Researcher: A phenylalanine on one of the target's helices lies against a cluster of the binder's hydrophobic side chains. The target is the putative N-acetyltransferase YjaB from Mycobacterium basiliense: MGNTKRFASFGHRPQPVGEGKRDDGRVVGAVYRRAKTADKIRVEGRTYVVVAASTVRSQAVTRPHVELRPCLGAEEYPTLVRIWRSAIDATHGFVRPEHLARIEDRLPREFLPAVNLTVALVDGRPVGFAGVTADKLEMLFVDDDFRGKGIGTVLLNAARQRDPHLLVDVNEQNTQAVDFYRRRGFASIGRSAVDGDGLPYPLLHLQISSPS

The starting design is a helical minibinder of 65 residues: MTYEELQRRMSELLDRLDELKESGNEEEYKKAVRKFIRFMMYIFNPFGSNKWLKSLAAKDESSEE

Predicted starting complex, target first:
């Protein structure tokens, strides 16, 4: 029971806390009071402490420890394809399955080999990757189960450390992406009113400009 | 870009890759591969797609049948 439930504590305030987990040690957390209740749960003869969501945490919210390394080579491509597909299915499910299948089939043979790949791991498990050509960030994907935990930022920061002039092109209409890069030290150095094939989707050309 | 434009553009770029691979034109093929990678970054950028995706999804909901 993964639960989920454990992570249940994230919005579960009011559960006498102690709720969710047990053999696998998760949060649940969310579960308690005082007599509590709360902080403890019983399984097979003993008592476990349920972690509150908020203990404060000091805070608090902890992001996982992320390790980075180069891709291990073509043998690792199937894993990167799985990460790509997880990320895309979670955010771009409107793309027709036929197109996703064609891209998925080409990724390990044509697209992944064309960029320099860095892989992000949590507890030894690959969970994200970035691809860079000479001076431009061309791929950045994080497994949906690990989204929102800072992994994409760790990958981006590693790329910018290696290339103090790193570039990225962003759809100008995607203001959240523009804001994301600007907060991380990128500034606009140009704009194209149309994309590379003349379609009317303006592109901003962003480059690292802030001190690290 | 609308969902229909995105689907059409993906198909066009993928078909172009097939044509260039069949023809053996290695230089144009490599350019087409890089163009597609940039298209993927343009469309699938996960860091900042939320508002743009919501706009596309809203159109999808209204055409939902």
């Amino acid at each position: 029971m993964g639960n989920t439930k454990r992570f249940a504590s994230f919005g579960h305030r009011p559960q006498p806390v102690g709720e969710g987990k047990r053999d696998d040690g998760r949060v649940v957390g969310a579960v308690y009071r005082r007599a509590k209740t709360a902080d403890k749960i019983r399984v097979e003869g003993r008592t476990y402490v349920v972690v509150a969501a908020s203990t404060v945490r000091s805070q608090a919210v902890t992001r996982p420890h992320v390790e980075l390394r180069p891709c291990l080579g073509a043998e690792e491509y199937p894993t990167l394809v799985r990460i790509w597909r997880s990320a895309i299915d979670a955010t771009h499910g409107f793309v027709r399955p036929e197109h996703l299948a064609r891209i998925e089939d080409r990724l390990p043979r044509e697209f992944l080999p064309a960029v320099n790949l860095t892989v992000a791991l949590v507890d030894g498990r690959p969970v994200g990757f970035a691809g860079v050509t000479a001076d431009k960030l061309e791929m950045l994907f994080v497994d949906d189960d690990f989204r929102g935990k800072g992994i994409g930022t760790v990958l981006l920061n590693a790329a910018r450390q290696r290339d103090p002039h790193l570039l990225v092109d962003v759809n100008e209409q995607n203001t959240q992406a523009v804001d994301f890069y600007r907060r991380r030290g990128f500034a606009s150095i140009g704009r194209s009113a149309v994309d590379g094939d003349g379609l009317p989707y303006p592109l901003l050309h962003l480059q690292i400009s802030s001190p690290s | 870009m609308t969902y229909e434009e995105l689907q059409r553009r993906m198909s066009e770029l993928l078909d172009r890759l097939d044509e260039l691979k069949e023809s053996g034109n290695e230089e144009e093929y490599k350019k087409a591969v890089r163009k597609f990678i940039r298209f993927m970054m343009y469309i699938f950028n996960p860091f900042g797609s939320n508002k743009w995706l919501k706009s596309l999804a809203a159109k999808d909901e209204s055409s939902e049948e």

Modeller: That phenylalanine is Phe111. Here, residues numbered up to 65 are the binder's, and higher numbers are the target's. All structures and binding changes come from a model's assessment of each mutant's interface, not from measurement. Each mutant is built on the running best and compared with it.

Researcher: Ser11, in the binder's first helix, grazes the target's His99 and Arg102. Does p.Ser11Glu make the association less stable?

Modeller: No, predicted stability is about the same. Glu11 only brushes His99 and forms no salt bridge with Arg102, so its charge apparently goes unused. The start remains the running best.

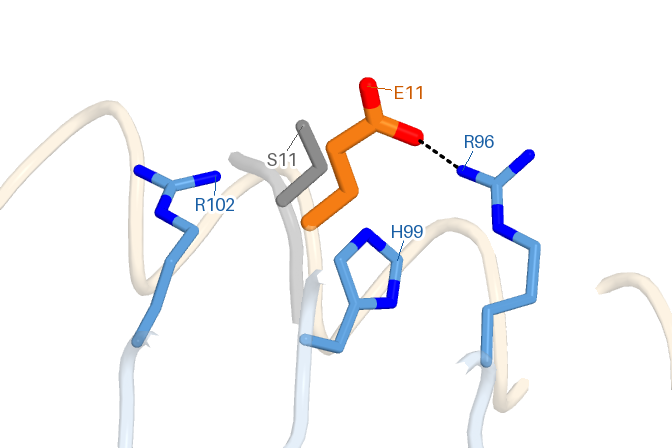
The p.Ser11Glu swap near Arg96, His99 and Arg102, with the old side chain gray, the new one orange and target residues blue. These views use one predicted model apiece and draw its polar contacts as dashes; the text goes by what most predictions agree on, which may be fewer bonds.

Researcher: In the same helix, Tyr3 rests on Phe94 and Glu5 skims Tyr201. What is the expected effect of p.Tyr3Asn with p.Glu5Lys?

Modeller: Essentially none is expected, so neither is kept. Both new residues lack a steady target contact, which suggests this end of the helix contributes little.

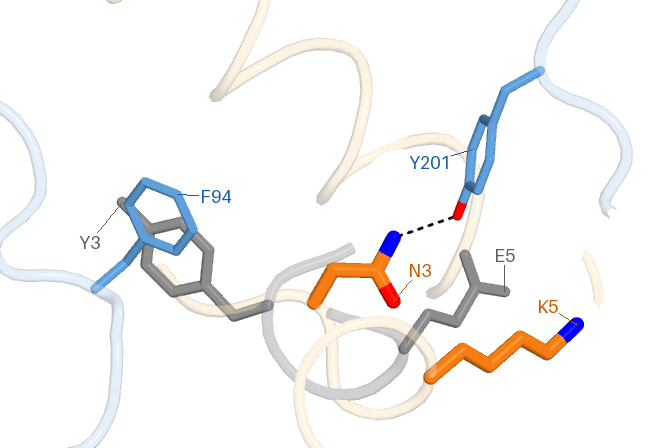
The p.Tyr3Asn and p.Glu5Lys swaps beside Phe94 and Tyr201.

Researcher: Phe44, ending the second helix, sits against Ile88, His92, Val95 and Phe141, while Asn50 in the third grazes Gln176. Is binding worse or better with p.Phe44Tyr and p.Asn50Ile?

Modeller: Most likely neither, by the prediction, and we keep the start. Tyr44 holds on to Ile88 and Phe141 but trades its other partners for Ala87, and Ile50 meets Arg147. The site seems to accommodate either aromatic ring.

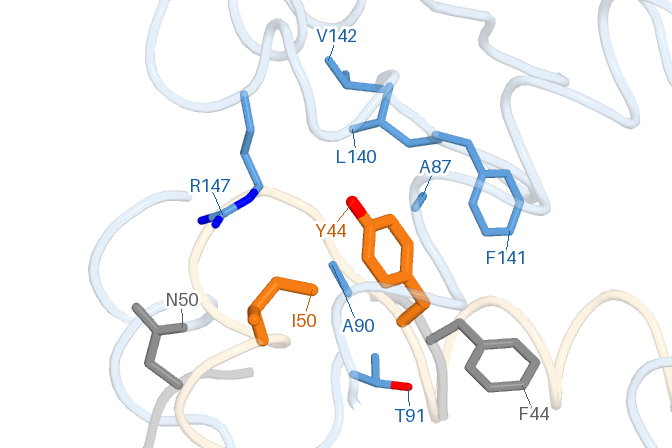
The p.Phe44Tyr and p.Asn50Ile swaps, with Ala87, Phe141 and Arg147 among the target residues.

Researcher: Trp52, in the third helix, leans on Asn174. Would I regret ordering p.Trp52Phe?

Modeller: Not really; modelled binding is unchanged. Phe52 touches Asn171 and Gln173 as well as Asn174, so a smaller ring seems sufficient on this polar loop. With no gain, it isn't adopted.

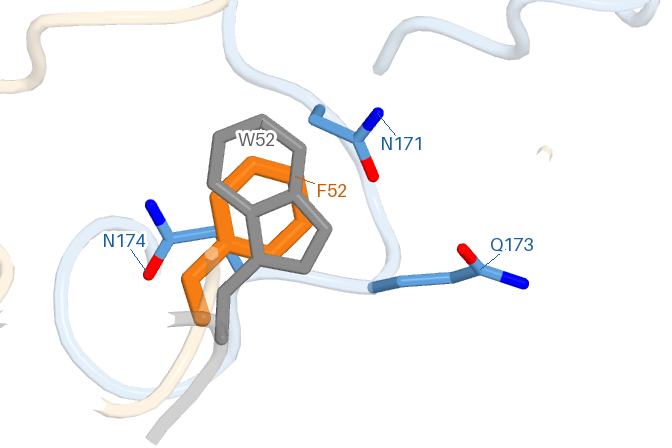
The p.Trp52Phe swap against Asn171, Gln173 and Asn174.

Researcher: Asp18 in the first helix forms salt bridges with Arg102 and Arg106. Ile37 in the second contacts Phe111, Glu138 and Met139. Do p.Asp18Ser and p.Ile37Phe destabilize the complex?

Modeller: Yes, the predicted association becomes less stable, and both are dropped. Ser18 offers only a hydrogen bond to Arg106. Phe37 reaches additionally to Ala114 and Val115, but Met40 loses Phe111. The missing charge or crowding by the ring could be responsible; this mutant cannot separate them.

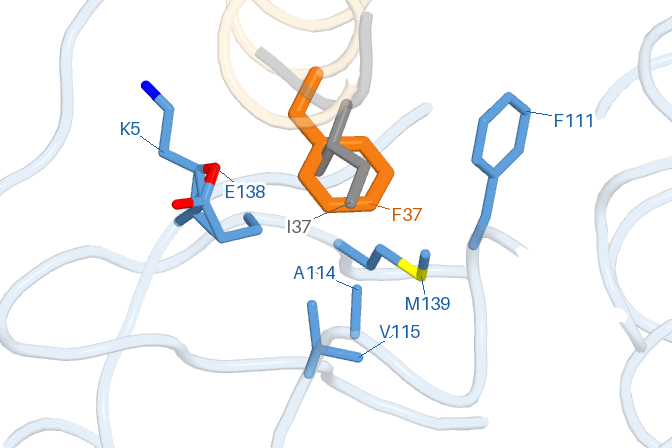
The p.Ile37Phe swap among Phe111, Ala114, Val115, Glu138 and Met139.

Researcher: Phe36 in the second helix spans Ile103 and Phe111, and Leu53 in the third covers Thr91, His92 and Phe94. What should I expect from p.Phe36Leu plus p.Leu53Ser?

Modeller: They are expected to diminish binding, so the start stands. Leu36 retains only Phe111, and Ser53 only Phe94. Both swaps shrink a hydrophobic side chain and probably leave target surface less well covered, though either could dominate.

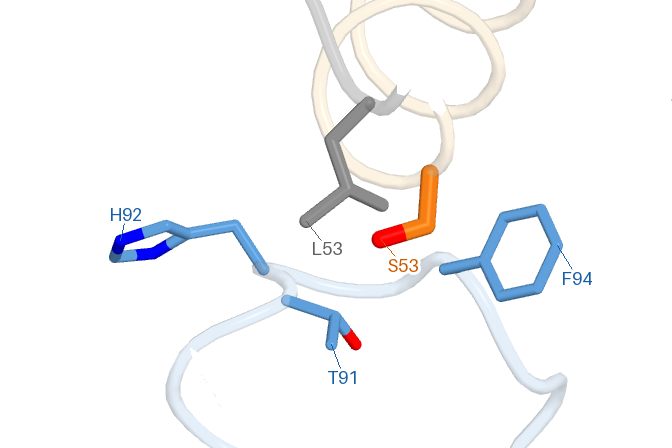
The p.Leu53Ser swap beside Thr91, His92 and Phe94.

Researcher: Along the second helix, Val33 touches Phe111, and Tyr42 lies against Asn171, Tyr201 and Leu203. Which way does binding go with p.Val33Ile and p.Tyr42Ile?

Modeller: Better, the model predicts, and this pair becomes the running best. Ile33 reaches Glu110 as well as Phe111, while Ile42 keeps just Leu203. Nearby, Asn45 meets Tyr181, and Phe47 gains a backbone-to-backbone hydrogen bond with Ala177. An extra carbon at 33 may fill space, or less bulk at 42 may let the following loop settle. Neither swap can be credited alone.

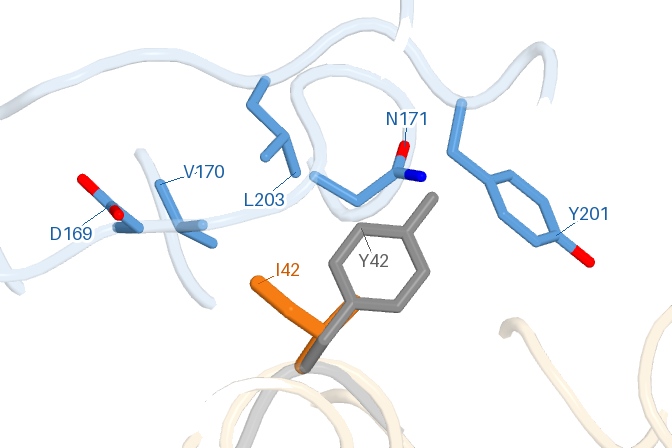
The p.Tyr42Ile swap near Asp169, Asn171, Tyr201 and Leu203.

Researcher: Asp18 still pairs with Arg102 and Arg106. Is p.Asp18Glu an order I'd regret?

Modeller: Not really, as predicted binding holds level, and Asp18 stays. The longer Glu18 bridges only to Arg106, while Arg9 picks up a salt bridge with Asp195. Pairing with both arginines seems unnecessary here, at least while the negative charge remains.

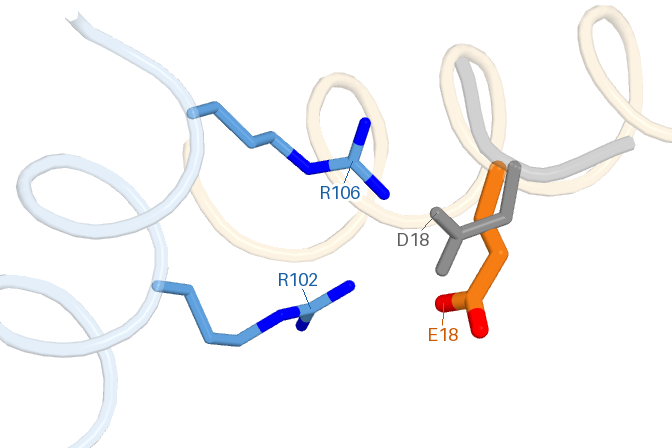
The p.Asp18Glu swap facing Arg102 and Arg106.

Researcher: Gln7 in the first helix lies against Arg96 and His99, hydrogen-bonding to the histidine. Met41 in the second rests on the strand at Leu137, Glu138 and Met139. Do p.Gln7Met and p.Met41Phe loosen the association?

Modeller: No, computed stability is much the same, and neither is retained. Met7 touches His99 but cannot offer glutamine's hydrogen bond; Ser11 supplies one instead. Phe41 keeps the strand contacts and adds Val168. Both may be tolerated, or their effects may cancel.

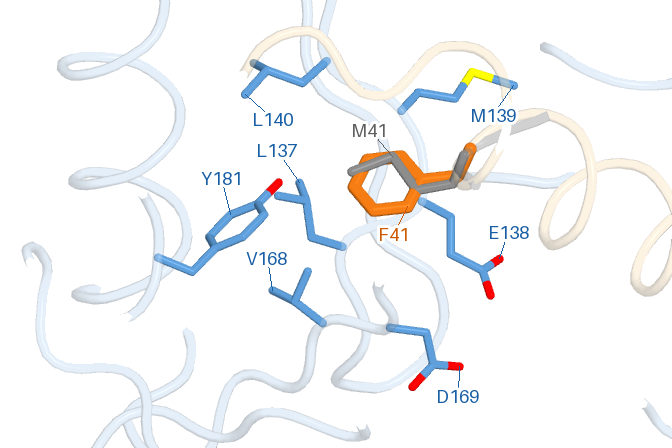
The p.Met41Phe swap over Leu137, Glu138, Met139 and Val168.

Researcher: Leu6, in the first helix, now contacts Tyr201. What effect is expected from p.Leu6Ala?

Modeller: No appreciable effect on binding is expected. Ala6 has no steady partner on the target, implying that the leucine's contact is dispensable. The running best is unchanged.

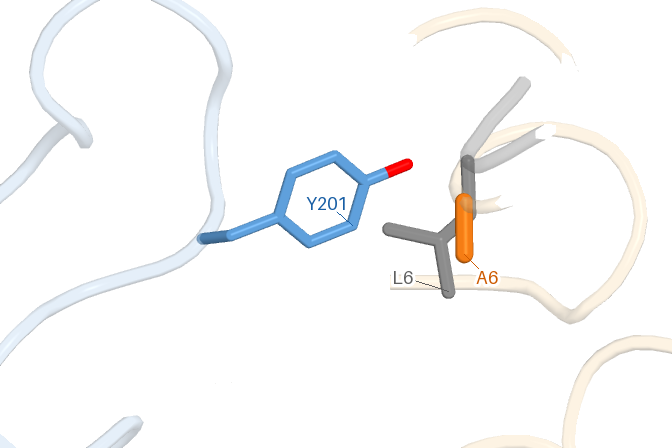
The p.Leu6Ala swap beside Tyr201.

Researcher: Asp15, within the first helix, forms a salt bridge with Arg102. Does binding get worse or better with p.Asp15Pro?

Modeller: Worse, most likely, according to the model, so it is discarded. Pro15 hardly reaches Arg102, and contacts shift along the helix. Proline removes the charge and lacks the backbone amide hydrogen a helix uses for bonding, so both lost pairing and distortion are plausible causes.

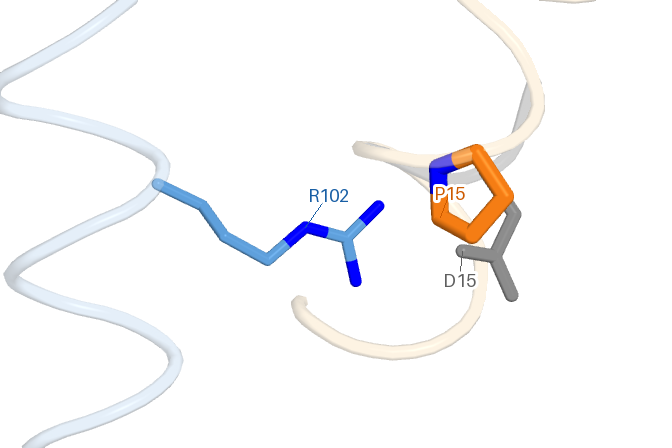
The p.Asp15Pro swap next to Arg102.

Researcher: Leu14 in the first helix nestles against Arg102 and Ile103. Phe47, in the loop after the second, contacts Leu140, Gly152, Phe180 and Tyr181, with a backbone hydrogen bond to Ala177. Would I regret p.Leu14Arg with p.Phe47Val?

Modeller: Probably; predicted binding gets far worse, and both are rejected. Arg14 loses Ile103 and puts a positive charge beside Arg102, whose salt bridge with Asp15 disappears. Val47 retains only Phe180. Charge repulsion and an underfilled pocket are both likely costs, though their shares are unknown.

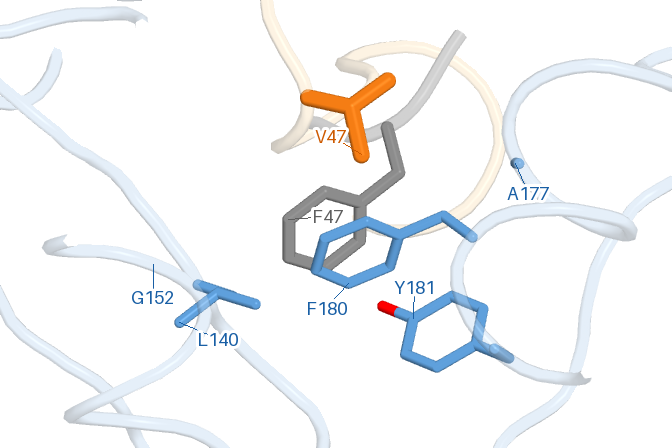
The p.Phe47Val swap among Leu140, Gly152, Ala177, Phe180 and Tyr181.

Researcher: Back at Leu6, which touches Tyr201, does p.Leu6Phe make the complex less stable?

Modeller: No, modelled stability is about equal, and Leu6 stays. Phe6 lies on Phe94 and Val95 instead, while Met10 exchanges Val95 for Ile103. Since alanine is also tolerated, side-chain size seems to matter little here.

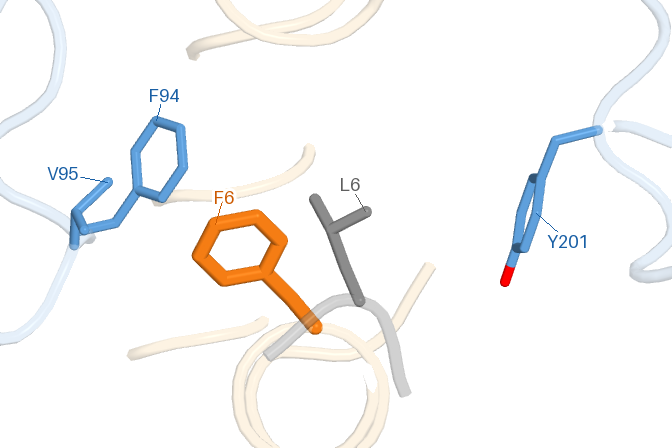
The p.Leu6Phe swap near Phe94, Val95 and Tyr201.

Researcher: In the third helix, Asn50 now rests on Thr91 and Lys51 just brushes Gln176. What is expected of p.Asn50Gly with p.Lys51Gly?

Modeller: Binding is expected to stay about where it is, so neither carries forward. Gly50 makes a backbone hydrogen bond with His92, and Gly51 has no lasting contact. These side chains appear to provide little that the interface depends on.

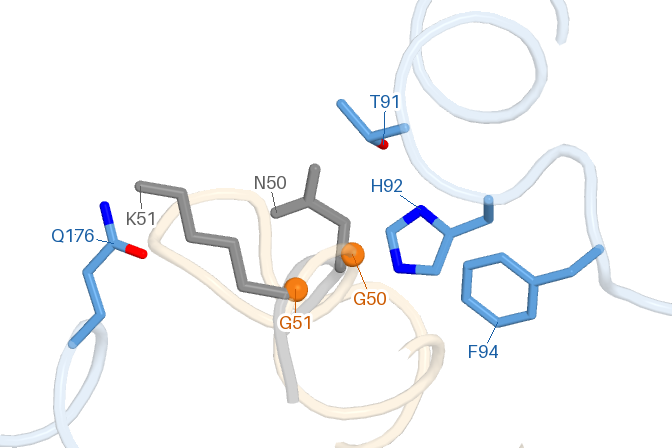
The p.Asn50Gly and p.Lys51Gly swaps near Thr91, His92, Phe94 and Gln176.

Researcher: Phe36 still spans Ile103 and Phe111. Is p.Phe36Met better or worse?

Modeller: Most likely neither, on this prediction, and Phe36 remains. Met36 preserves both contacts, and Met40 also reaches Ile103. A long, flexible hydrophobic chain can apparently replace the ring. Leucine lost Ile103 here, but its accompanying swap prevents a clean comparison.

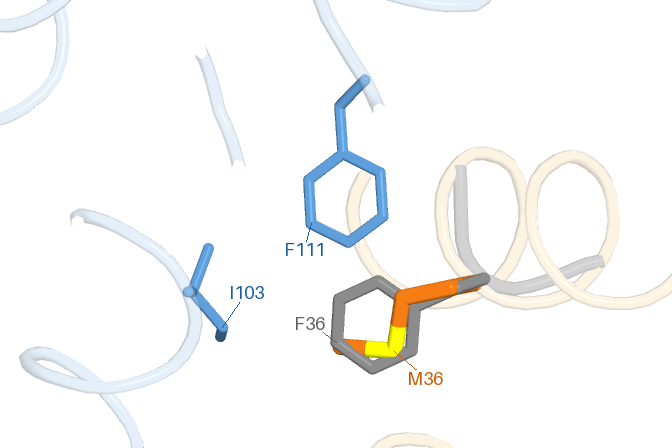
The p.Phe36Met swap against Ile103 and Phe111.

Researcher: Ser11 sits against His99 in the running best. Would ordering p.Ser11Val be a mistake?

Modeller: Not really; computed binding is unchanged, and the swap isn't kept. Val11 rests on His99 too, so replacing the hydroxyl with hydrophobic bulk seems to bring no advantage.

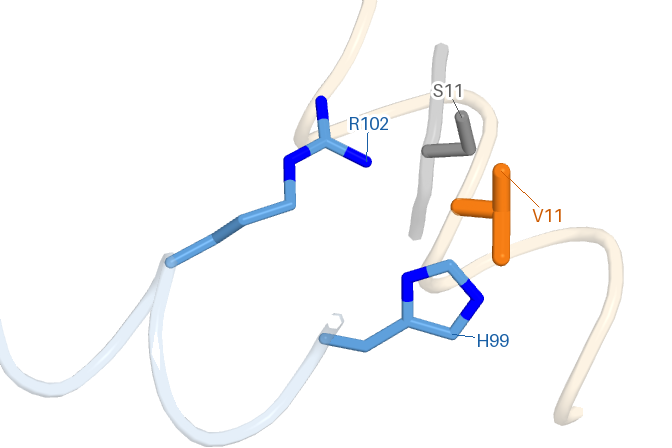
The p.Ser11Val swap beside His99 and Arg102.

Researcher: From that same serine against His99, does p.Ser11Gly make the association less stable?

Modeller: No, the predicted association becomes more stable, making this the running best. Gly11 only grazes His99 and Arg102. Elsewhere, Arg9 hydrogen-bonds to the backbone of Leu199, Lys35 meets Leu199, and Arg38 forms a salt bridge with Asp169, while Met1 and Leu6 leave Tyr201. Glycine usually weakens helices, and its own contacts don't explain the gain. Removing the side chain may let the binder reseat, which glutamate and valine would not allow.

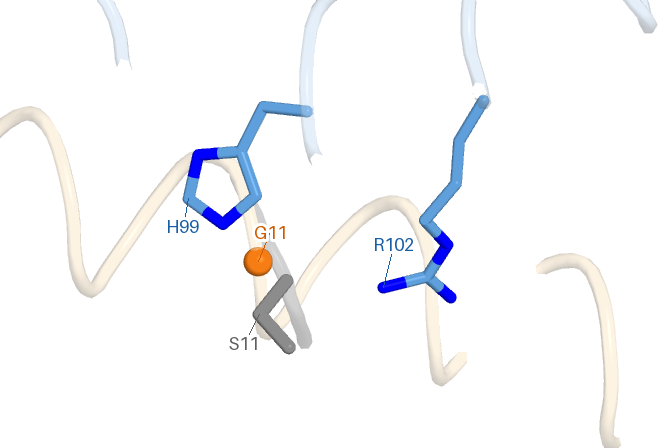
The p.Ser11Gly swap beside His99 and Arg102.

Researcher: Which design is best overall?

Modeller: That one, carrying p.Ser11Gly, p.Val33Ile and p.Tyr42Ile. It is predicted to bind better than the start, with a confidently modelled interface: MTYEELQRRMGELLDRLDELKESGNEEEYKKAIRKFIRFMMIIFNPFGSNKWLKSLAAKDESSEE

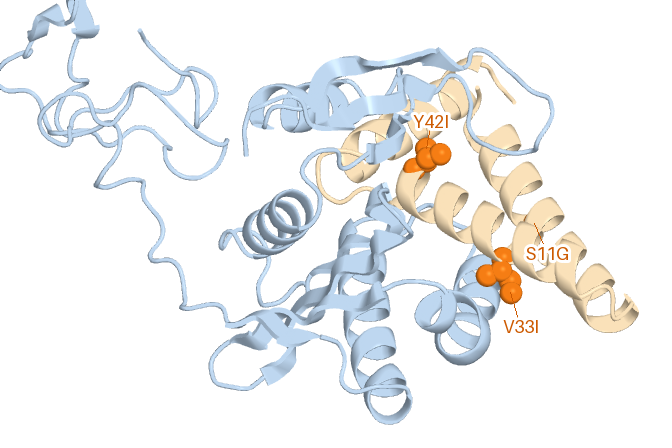
The whole final complex, with the target pale blue, the binder pale orange and side chains differing from the start as orange spheres.

Researcher: What does this target want from a binder?

Modeller: The predictions favor hydrophobic cover over Ile103 and Phe111, supplied by Leu14, Leu17, Ile33, Ile37, Met40, and phenylalanine or methionine at 36. They favor an aromatic ring at 44 against Ile88 and Phe141, and keeping Phe47 among Leu140, Gly152, Phe180 and Tyr181. Isoleucines at 33 and 42 are favored as a pair, and glycine at 11.

The target's Arg102 and Arg106 suit acidic partners: Asp15, and aspartate or glutamate at 18. Across the interface, the best model pairs the binder's Lys35 and Arg38 with Asp197 and Asp169, though neither position was varied. Positions 3, 5, 6, 50 and 51 look permissive, and 52 accepts a smaller ring.

The predictions argue against proline at 15, serine at 18 with phenylalanine at 37, and shrinking 36 and 53 together. Above all, they disfavor combining a positive charge at 14, beside Arg102, with a small side chain in place of Phe47.